Designing an antibody Fv against a bacterial HTH cro/C1-type domain protein

The site on this bacterial HTH cro/C1-type domain-containing protein poses a problem of mixed chemistry. A stretch rich in lysine and arginine at the N-terminus lies beside helices whose aromatic and small aliphatic side chains are flanked by acids. A binder has to cover the nonpolar surface while accommodating both signs of charge around it.

Target sequence: MRKLRKFKEVLREDLKNPLEAKAYLEVALENYEEDNDTEAFLMALRDVAEAQGGISKLAQRTHLNRQNLYRALSNRGNPKLDTIGIILHGLGFKLSIQTLNQSNVHANH

Starting Fv: VH: QVQLKESGPGLVAPSQSLSITCTVSGFSVQYSHIHWVRQPPGKGLEWLGVIFFRGRTEYNSALMSRLSINRDNSKSQVFLKLNSLQTDDTAIYYCAREYFGRGRGFHYWGQGTLVTVSA VL: DIQMTQSPASLSASVGETVTITCRASENLEDYFAWYQHKQGKSPQLLVYNADTLAEGVPSRFSGSGSGTQFSLKINSLQPEDFGSYYCQHFLVFSITFGGGTKLEIK

Predicted complex (target, then binder):
């Protein structure tokens, strides 16, 4: 008999895989490019952070204040670009630039 | 543009199997959670199941013995199969994209496809 | 499964009125909760997610509130295009379930 599983725990299990987390964040950025929904992108960052050890571990890795990091990744967060960069590095990712209207994403250099 | 479109058989006999294809565009199917929902005539919405971006599936417990969800990432398609059809499986079937996982609801829906199960 | 009790089952109101639809859950959902509008002949449309966040393009006359086990959808200054059915939904556990629906008729 299958036990009830919380939706967020299933998501967290999926996002522990770095390739899955990368893909998740890439989709979040594609959606941001379409709708400028900052809250949705910050939620995606928070989902990955929670899957990879939680906000406390991320704060240790980034040397950011724990409460400031929690606030930055909240529904009402508005982190600066350098904060986003630091968070992405703490999660094992980096910023990169692509040209508009290209179907060549992440596969060719 | 995010789009989903269901394609199904229309009319199916009882005891047969139903196969519906959800074709998506504007996003990568393997990086999304795709849900299936149906609405029987005169009734409310019923959740059927989901395929997660890892490929894990979860099903409505009342239907899980007859239901399967699969996908083909290269074709941008998700498939619903429902076996041992009965007339009360008549419904409009929808596929829907869950936005960013937990708690954000089904942001994009297909137009729906009517399936009638009749002798 | 989590039971989602939606009330009223049907509701008639005039243009310009304010209406409230409620949904009660059998377990604490936190904010894993959404509202949908479903007009006949169309696909369902997400109105509210995370209990109180309006989806893109939804008029500000709609608002969601509540947490835990009690949730409400409020429509201020009802418009003719608001006619249709409304459904609540939880995302806490599998199976995911919808409320039974509320049919809103405009007098």
């Amino acid at each position: 008999m299958r036990k009830l599983r919380k939706f967020k725990e299933v998501l967290r299990e999926d996002l522990k895989n770095p390739l899955e987390a990368k893909a998740y964040l890439e989709v979040a950025l594609e959606n941001y490019e379409e709708d400028n929904d900052t809250e949705a992108f910050l939620m995606a960052l928070r989902d990955v952070a929670e899957a990879q050890g939680g906000i406390s571990k991320l704060a240790q890795r980034t040397h950011l204040n724990r409460q400031n990091l929690y606030r930055a990744l909240s529904n009402r967060g508005n982190p600066k670009l350098d904060t986003i960069g630091i968070i992405l590095h703490g999660l094992g990712f980096k910023l990169s630039i692509q040209t508009l209207n290209q179907s060549n994403v992440h596969a060719n250099h | 543009q995010v789009q989903l479109k269901e394609s199904g058989p229309g009319l199916v006999a009882p005891s047969q199997s139903l196969s519906i294809t959800c074709t998506v565009s504007g996003f990568s199917v393997q990086y999304s959670h795709i849900h299936w929902v149906r609405q029987p005539p005169g009734k409310g919405l019923e959740w059927l199941g989901v395929i997660f971006f890892r490929g894990r599936t979860e099903y409505n417990s009342a239907l899980m013995s007859r239901l399967s969800i699969n996908r083909d990432n290269s074709k941008s398609q998700v498939f619903l199969k429902l076996n041992s059809l009965q007339t009360d499986d008549t419904a409009i079937y929808y596929c829907a994209r869950e936005y960013f996982g937990r708690g954000r609801g089904f942001h994009y829906w297909g137009q729906g496809t009517l399936v009638t199960v009749s002798a | 499964d989590i039971q989602m009790t939606q009330s009223p089952a049907s509701l008639s109101a005039s243009v310009g009125e304010t209406v409230t639809i409620t949904c009660r859950a059998s377990e604490n959902l936190e904010d894993y909760f959404a509202w949908y509008q479903h007009k006949q002949g169309k696909s369902p449309q997400l109105l509210v997610y995370n209990a109180d966040t309006l989806a893109e393009g939804v008029p500000s006359r709609f608002s969601g509130s509540g947490s835990g086990t009690q949730f409400s959808l409020k429509i201020n200054s009802l418009q003719p295009e608001d006619f249709g059915s409304y459904y609540c939904q939880h995302f806490l556990v599998f199976s995911i379930t919808f409320g039974g629906g509320t049919k809103l008729e405009i007098k």

All structures and outcomes here are computed, with the effect of each substitution inferred from a model of the complex and never measured. The prefixes H: and L: mark the binder's heavy and light chains, each numbered sequentially, and residues without a prefix belong to the target.

In the starting design, which is the first running best, CDR-H1 and CDR-H3 lie against the helix running through Y24, V27 and A28, and CDR-H3 reaches on to D35 and D37. CDR-H2 spans F7, V10 and E20, while CDR-L3 forms backbone hydrogen bonds with R5 and F7.

Trial 1. L:F94V leaves predicted affinity about the same. The CDR-L3 phenylalanine packs against F7 and V10 and hydrogen-bonds to R5, backbone to backbone. Valine keeps that bond and the F7 contact but no longer reaches V10, and H:E98 also loses its packing on F7. A main-chain bond needs no particular side chain, which may be why the smaller residue is tolerated. The running best is unchanged.

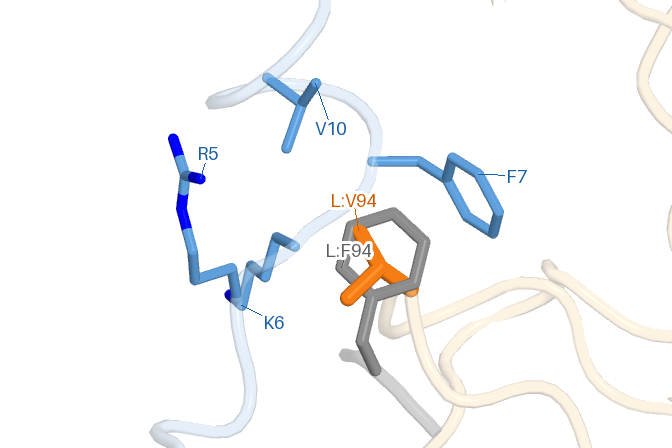
L:F94V beside R5, K6, F7 and V10, with the old side chain in gray, the new one in orange and target residues in blue. These views use one predicted model apiece and draw its polar contacts as dashes; a bond that most other predictions lack is treated as absent in the text.

Trial 2. H:Y31V + H:R56Q + H:R97P gives a far poorer predicted binder. Beforehand, H:Y31 in CDR-H1 rests on A23 and V27, H:R56 in CDR-H2 packs on V10 and forms a salt bridge with D14, and H:R97 at the base of CDR-H3 only grazes V27 and N31. The variant cannot be placed reliably on the target, so there are no new contacts to read. Losing the salt bridge or constraining the loop with proline could each matter, but the effects cannot be separated. The set is dropped.

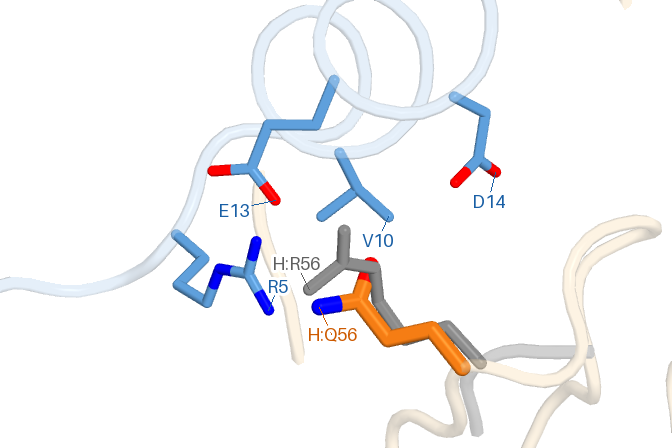
H:R56Q with target residues R5, V10, E13 and D14.

Trial 3. With H:R97H, the modelled interaction is essentially unchanged. The arginine's glancing contacts with V27 and N31 give way to a histidine that has no consistent partner. Elsewhere, L:Y49 gains a hydrogen bond to D37 and L:F94 packs on R5. The arginine appears to contribute little in this pose, although those gains could mask a small loss. The running best keeps it.

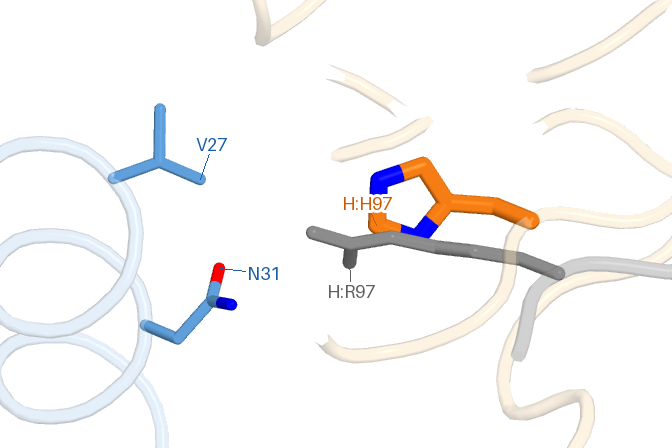
H:R97H with target residues V27 and N31.

Trial 4. H:Y31S has a positive predicted effect. Tyrosine covers A23 and V27, whereas serine touches only V27, so the lost contact does not itself explain the gain. One possibility is that a small residue lets the neighbouring loops settle more comfortably against the helix. Consistent with some resettling, H:F53 now lies on A23, Y24 and V27, having started on L15, E20 and Y24. This variant becomes the running best.

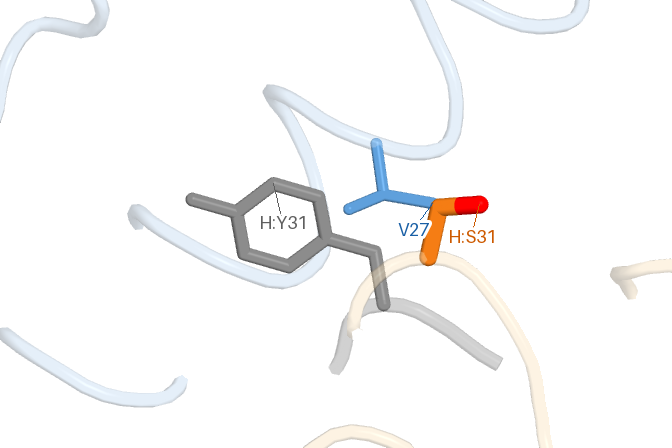
H:Y31S near V27, with the old binder laid onto the new pose.

Trial 5. Predicted affinity is lower with H:F100Y. In CDR-H3, the phenylalanine packs on Y24, V27 and A28. Tyrosine keeps all of these and adds both packing and a hydrogen bond to N31, so the contacts alone would suggest an improvement. A plausible inference is that the hydroxyl costs more to desolvate or accommodate on this largely nonpolar patch than its hydrogen bond returns. The substitution is not kept.

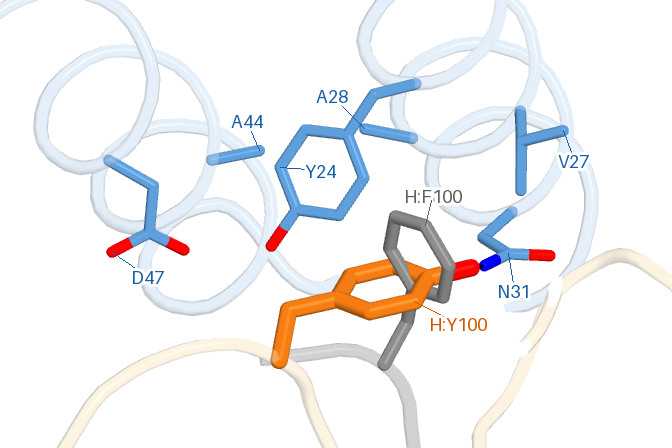
H:F100Y with target residues Y24, V27, A28, N31, A44 and D47.

Trial 6. H:G101L + L:F94K + L:I96L has a strongly negative predicted effect. In the running best, H:G101 in CDR-H3 just brushes Y24, while L:F94 and L:I96 in CDR-L3 both pack on F7. No dependable pose emerges for the variant. Lysine would bring a positive charge to nonpolar F7 and V10, close to the basic R5, which makes it a reasonable suspect. Either leucine could also fit badly, and none of the three is carried forward.

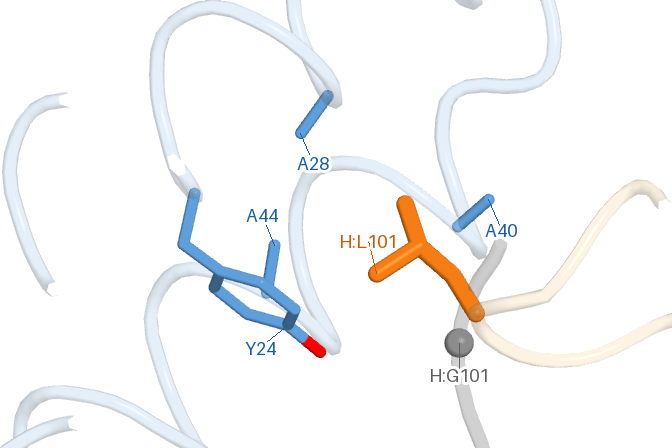
H:G101L with target residues Y24, A28, A40 and A44.

Trial 7. The H:E98V + H:F100M + L:F94Y variant is expected to be a weaker binder. Methionine keeps the contacts with Y24, V27 and A28, and tyrosine keeps those with F7 and V10 along with the backbone bond to R5. Valine at H:98 loses the glutamate's faint contact with F7. Beyond the substituted positions, H:R56 comes off V10 and L:I96 comes off F7. Looser packing around F7 and V10 may account for the decline, but no single substitution can be blamed. The running best stands.

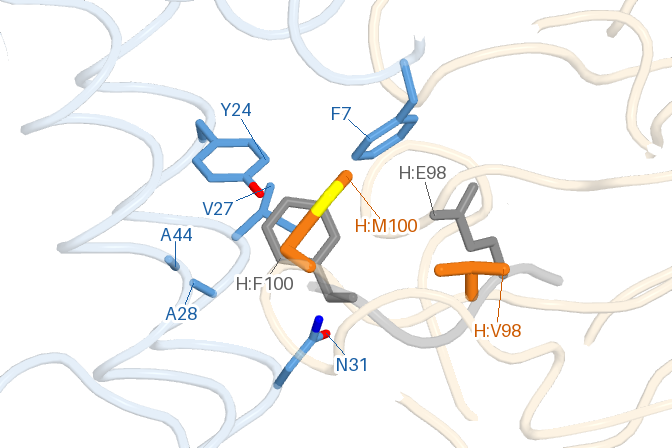
H:F100M and H:E98V with target residues F7, Y24, V27, A28, N31 and A44.

Trial 8. L:L92M makes no appreciable difference to predicted affinity. This CDR-L3 position hydrogen-bonds to the F7 backbone through its own main chain, with either side chain. Methionine adds packing on K6, and L:F94 gains contact with R5. Touching these long, flexible side chains seems to add little, and leucine stays.

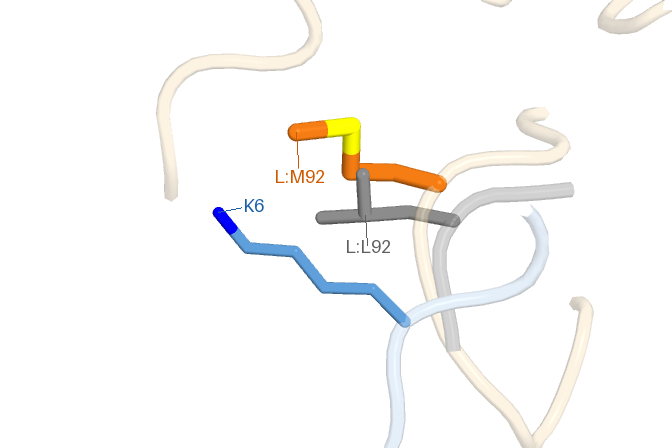
L:L92M beside target residue K6.

Trial 9. H:F53H makes the modelled interaction weaker. The CDR-H2 phenylalanine lies across A23, Y24 and V27, whereas histidine only skims E20 and Y24. H:F100 also loses A28 and L:I96 loses F7, despite a new hydrogen bond from the H:G101 backbone to Y24 and added packing of L:F94 on R5. The smaller, more polar ring probably covers this hydrophobic helix face less well. Phenylalanine is retained.

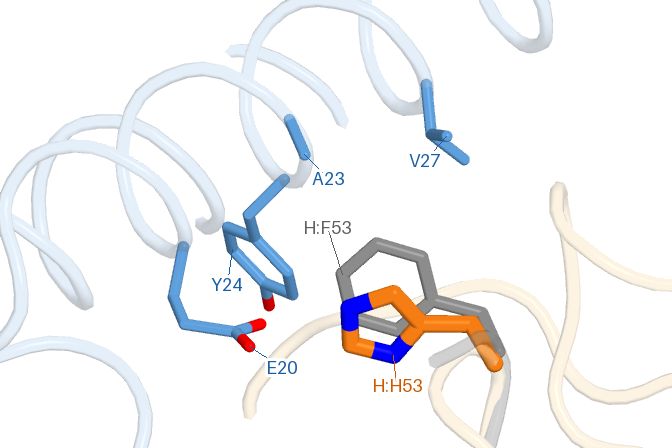
H:F53H with target residues E20, A23, Y24 and V27.

Trial 10. Predicted affinity is much lower after H:R56N. The arginine packs on V10 and D14 and forms a salt bridge with D14, though it also sits near the like charge of R5. With asparagine, the model finds no convincing placement for the binder. A short, neutral amide can replace neither the ion pair nor the aliphatic packing, and the pose at this stage may depend on them. The running best remains the design from trial 4.

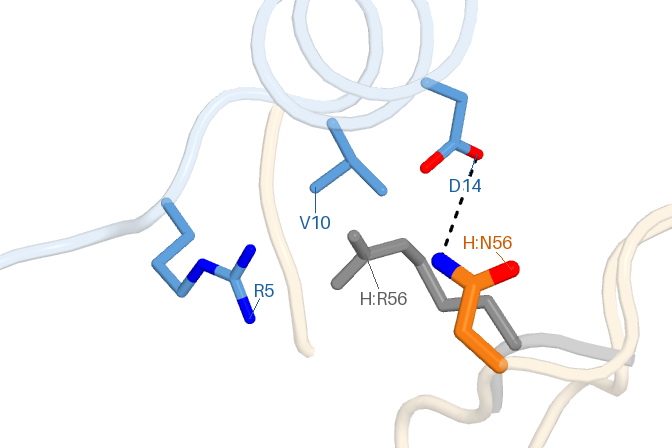
H:R56N with target residues R5, V10 and D14.

Trial 11. H:G101V yields a better predicted binder. Where glycine hardly reaches Y24, valine packs against Y24, M43 and A44, plausibly filling a nonpolar space between the helices. The surrounding interface adjusts: H:S31 hydrogen-bonds to N31, H:R104 packs on M43, and L:E30 forms a salt bridge with K6. CDR-H2 gives some ground, as H:F52 leaves V10, H:F53 leaves A23 and H:R54 leaves E20. Valine joins H:S31 in the new running best.

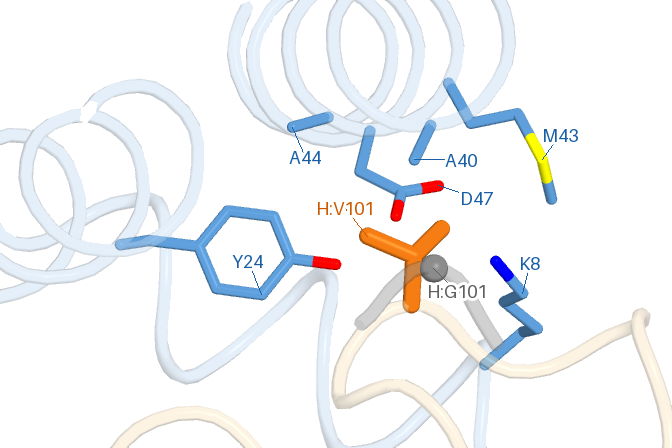
H:G101V with target residues K8, Y24, A40, M43, A44 and D47.

Trial 12. The predicted effect of H:R102K is negative. This CDR-H3 arginine packs on F7 and makes a backbone hydrogen bond to K8. Lysine instead forms a salt bridge with D37, and the pose shifts. H:F53 and H:R54 gain packing around A23 and E20, but H:S31 loses its hydrogen bonds to N31 and H:F100 loses A28. Since the charge is conserved, arginine's shape and hydrogen-bonding geometry are probably what suit this position. It stays in the running best.

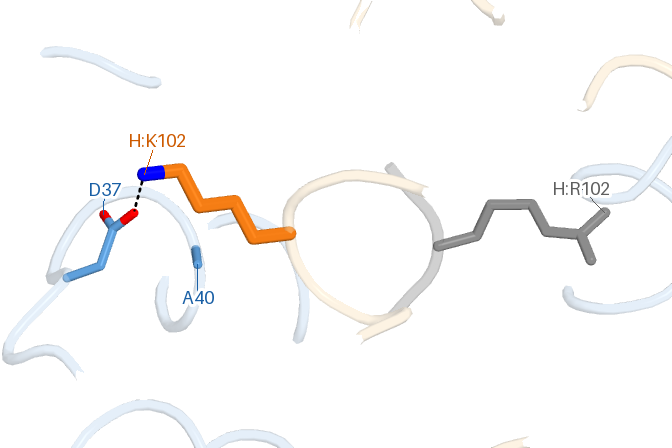
H:R102K near D37 and A40, with the old binder laid onto the new pose.

Trial 13. H:R56Q + H:R97P + H:R104Q makes the modelled interaction far weaker, and the set is discarded. By now H:R56 has only a light contact with V10, as does H:R97 with N31. H:R104 in CDR-H3 is much more engaged, forming salt bridges with D37 and E39 and packing on M43. The variant has no trustworthy pose. Removing the partner of those acids is a plausible cause, but the other two substitutions also appear in trial 2, with a similar outcome, so the role of H:R104Q remains uncertain.

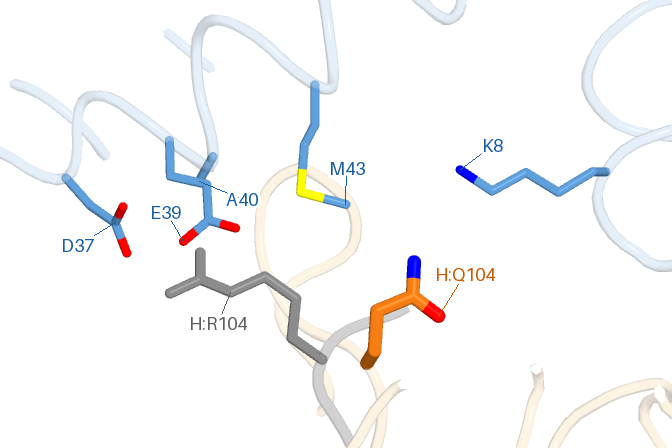
H:R104Q near K8, D37, E39, A40 and M43, with the variant laid onto the earlier design's pose.

Trial 14. With H:R56V + H:F100L + L:V93T, predicted affinity is higher. At H:56, a marginal contact with V10 becomes a marginal one with R2. Leucine at H:100 keeps Y24, V27 and A28 but gives up the N31 and A44 contacts that phenylalanine has acquired. In CDR-L3, threonine packs on L4 and R5, where valine only brushes the stretch from L4 to F7. Elsewhere, H:R97 gains a salt bridge with E34, H:E58 packs on K3 and H:R54 on A23, while H:S31 loses a hydrogen bond to N31 and H:R104 leaves M43. The contrast with trial 10 may arise because H:R56 has already lost its D14 salt bridge, making it easier to replace. All three substitutions enter the running best, though none can be credited individually.

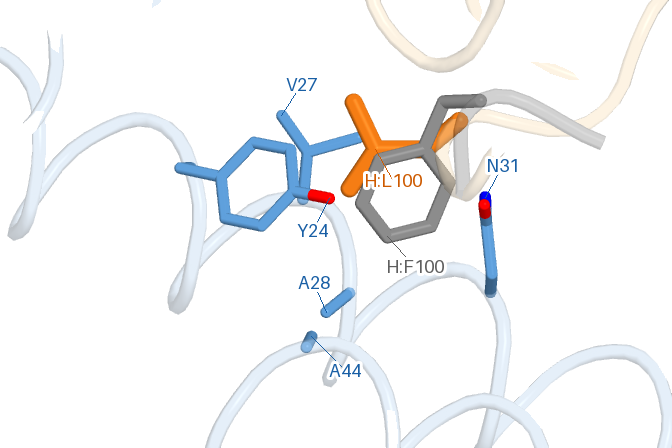
H:F100L with target residues Y24, V27, A28, N31 and A44.

Trial 15. L:Y32D produces a poorer predicted binder. The CDR-L1 tyrosine packs against K8, and aspartate trades this for a salt bridge with the same lysine. The backbone hydrogen bond between L:S95 and K3 also disappears. An ion pair that competes with water may be worth less than a ring covering the lysine's aliphatic stem, so the loss is chemically reasonable. Tyrosine is kept.

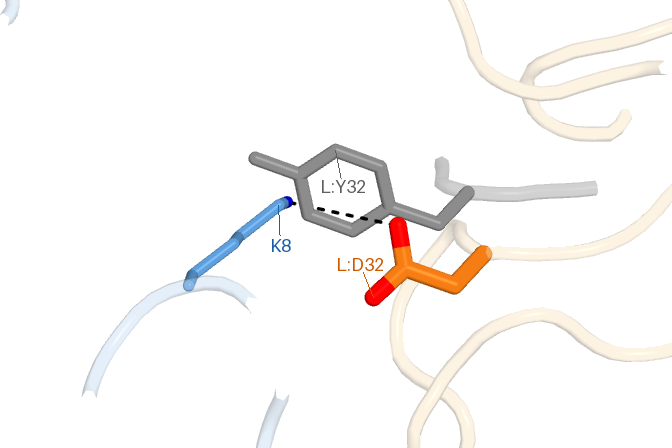
L:Y32D beside target residue K8.

The best design overall comes from trial 14 and carries H:Y31S + H:R56V + H:F100L + H:G101V + L:V93T. It is expected to be a much stronger binder than the starting Fv, and its interface is modelled with confidence.

Final Fv: VH: QVQLKESGPGLVAPSQSLSITCTVSGFSVQSSHIHWVRQPPGKGLEWLGVIFFRGVTEYNSALMSRLSINRDNSKSQVFLKLNSLQTDDTAIYYCAREYLVRGRGFHYWGQGTLVTVSA VL: DIQMTQSPASLSASVGETVTITCRASENLEDYFAWYQHKQGKSPQLLVYNADTLAEGVPSRFSGSGSGTQFSLKINSLQPEDFGSYYCQHFLTFSITFGGGTKLEIK

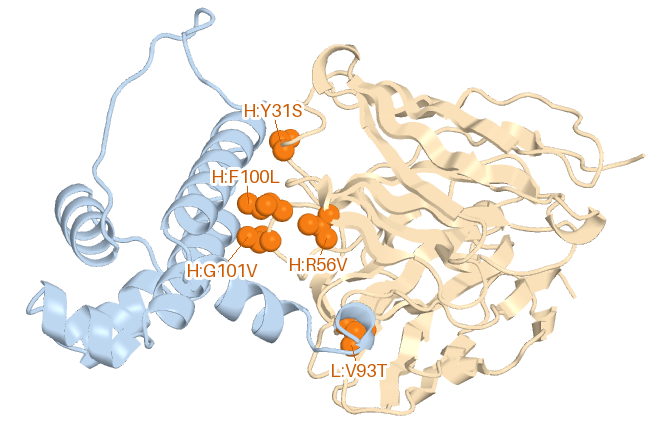
The whole final complex, with the target in pale blue, the binder in pale orange and side chains that differ from the start as orange spheres.

For this target, the predictions favor a nonpolar centre: phenylalanine at H:53 on Y24 and V27, leucine or phenylalanine at H:100 on Y24, V27 and A28, and valine at H:101 against A40, M43 and A44. Beside it they favor a small serine at H:31, near N31. F7 is covered by H:F52, H:R102 and L:F94, and K8 by the ring of L:Y32. CDR-L3 holds the N-terminal backbone through L:92, L:94 and L:95, with some side-chain freedom at L:92 and L:94. Around the edge, the preferred design pairs H:R54 with E20, H:R97 with E34, H:R104 with D37 and E39, and L:E30 with K6, although no trial isolates the value of these salt bridges.

The predictions argue against more polar rings at H:53 or H:100, lysine at H:102, aspartate at L:32, and asparagine at H:56 while the arginine there is paired with D14. Combining H:R56Q with H:R97P is also best avoided. At this site, a new hydrogen bond or salt bridge is no guarantee of higher predicted affinity, especially when it comes at the expense of nonpolar packing.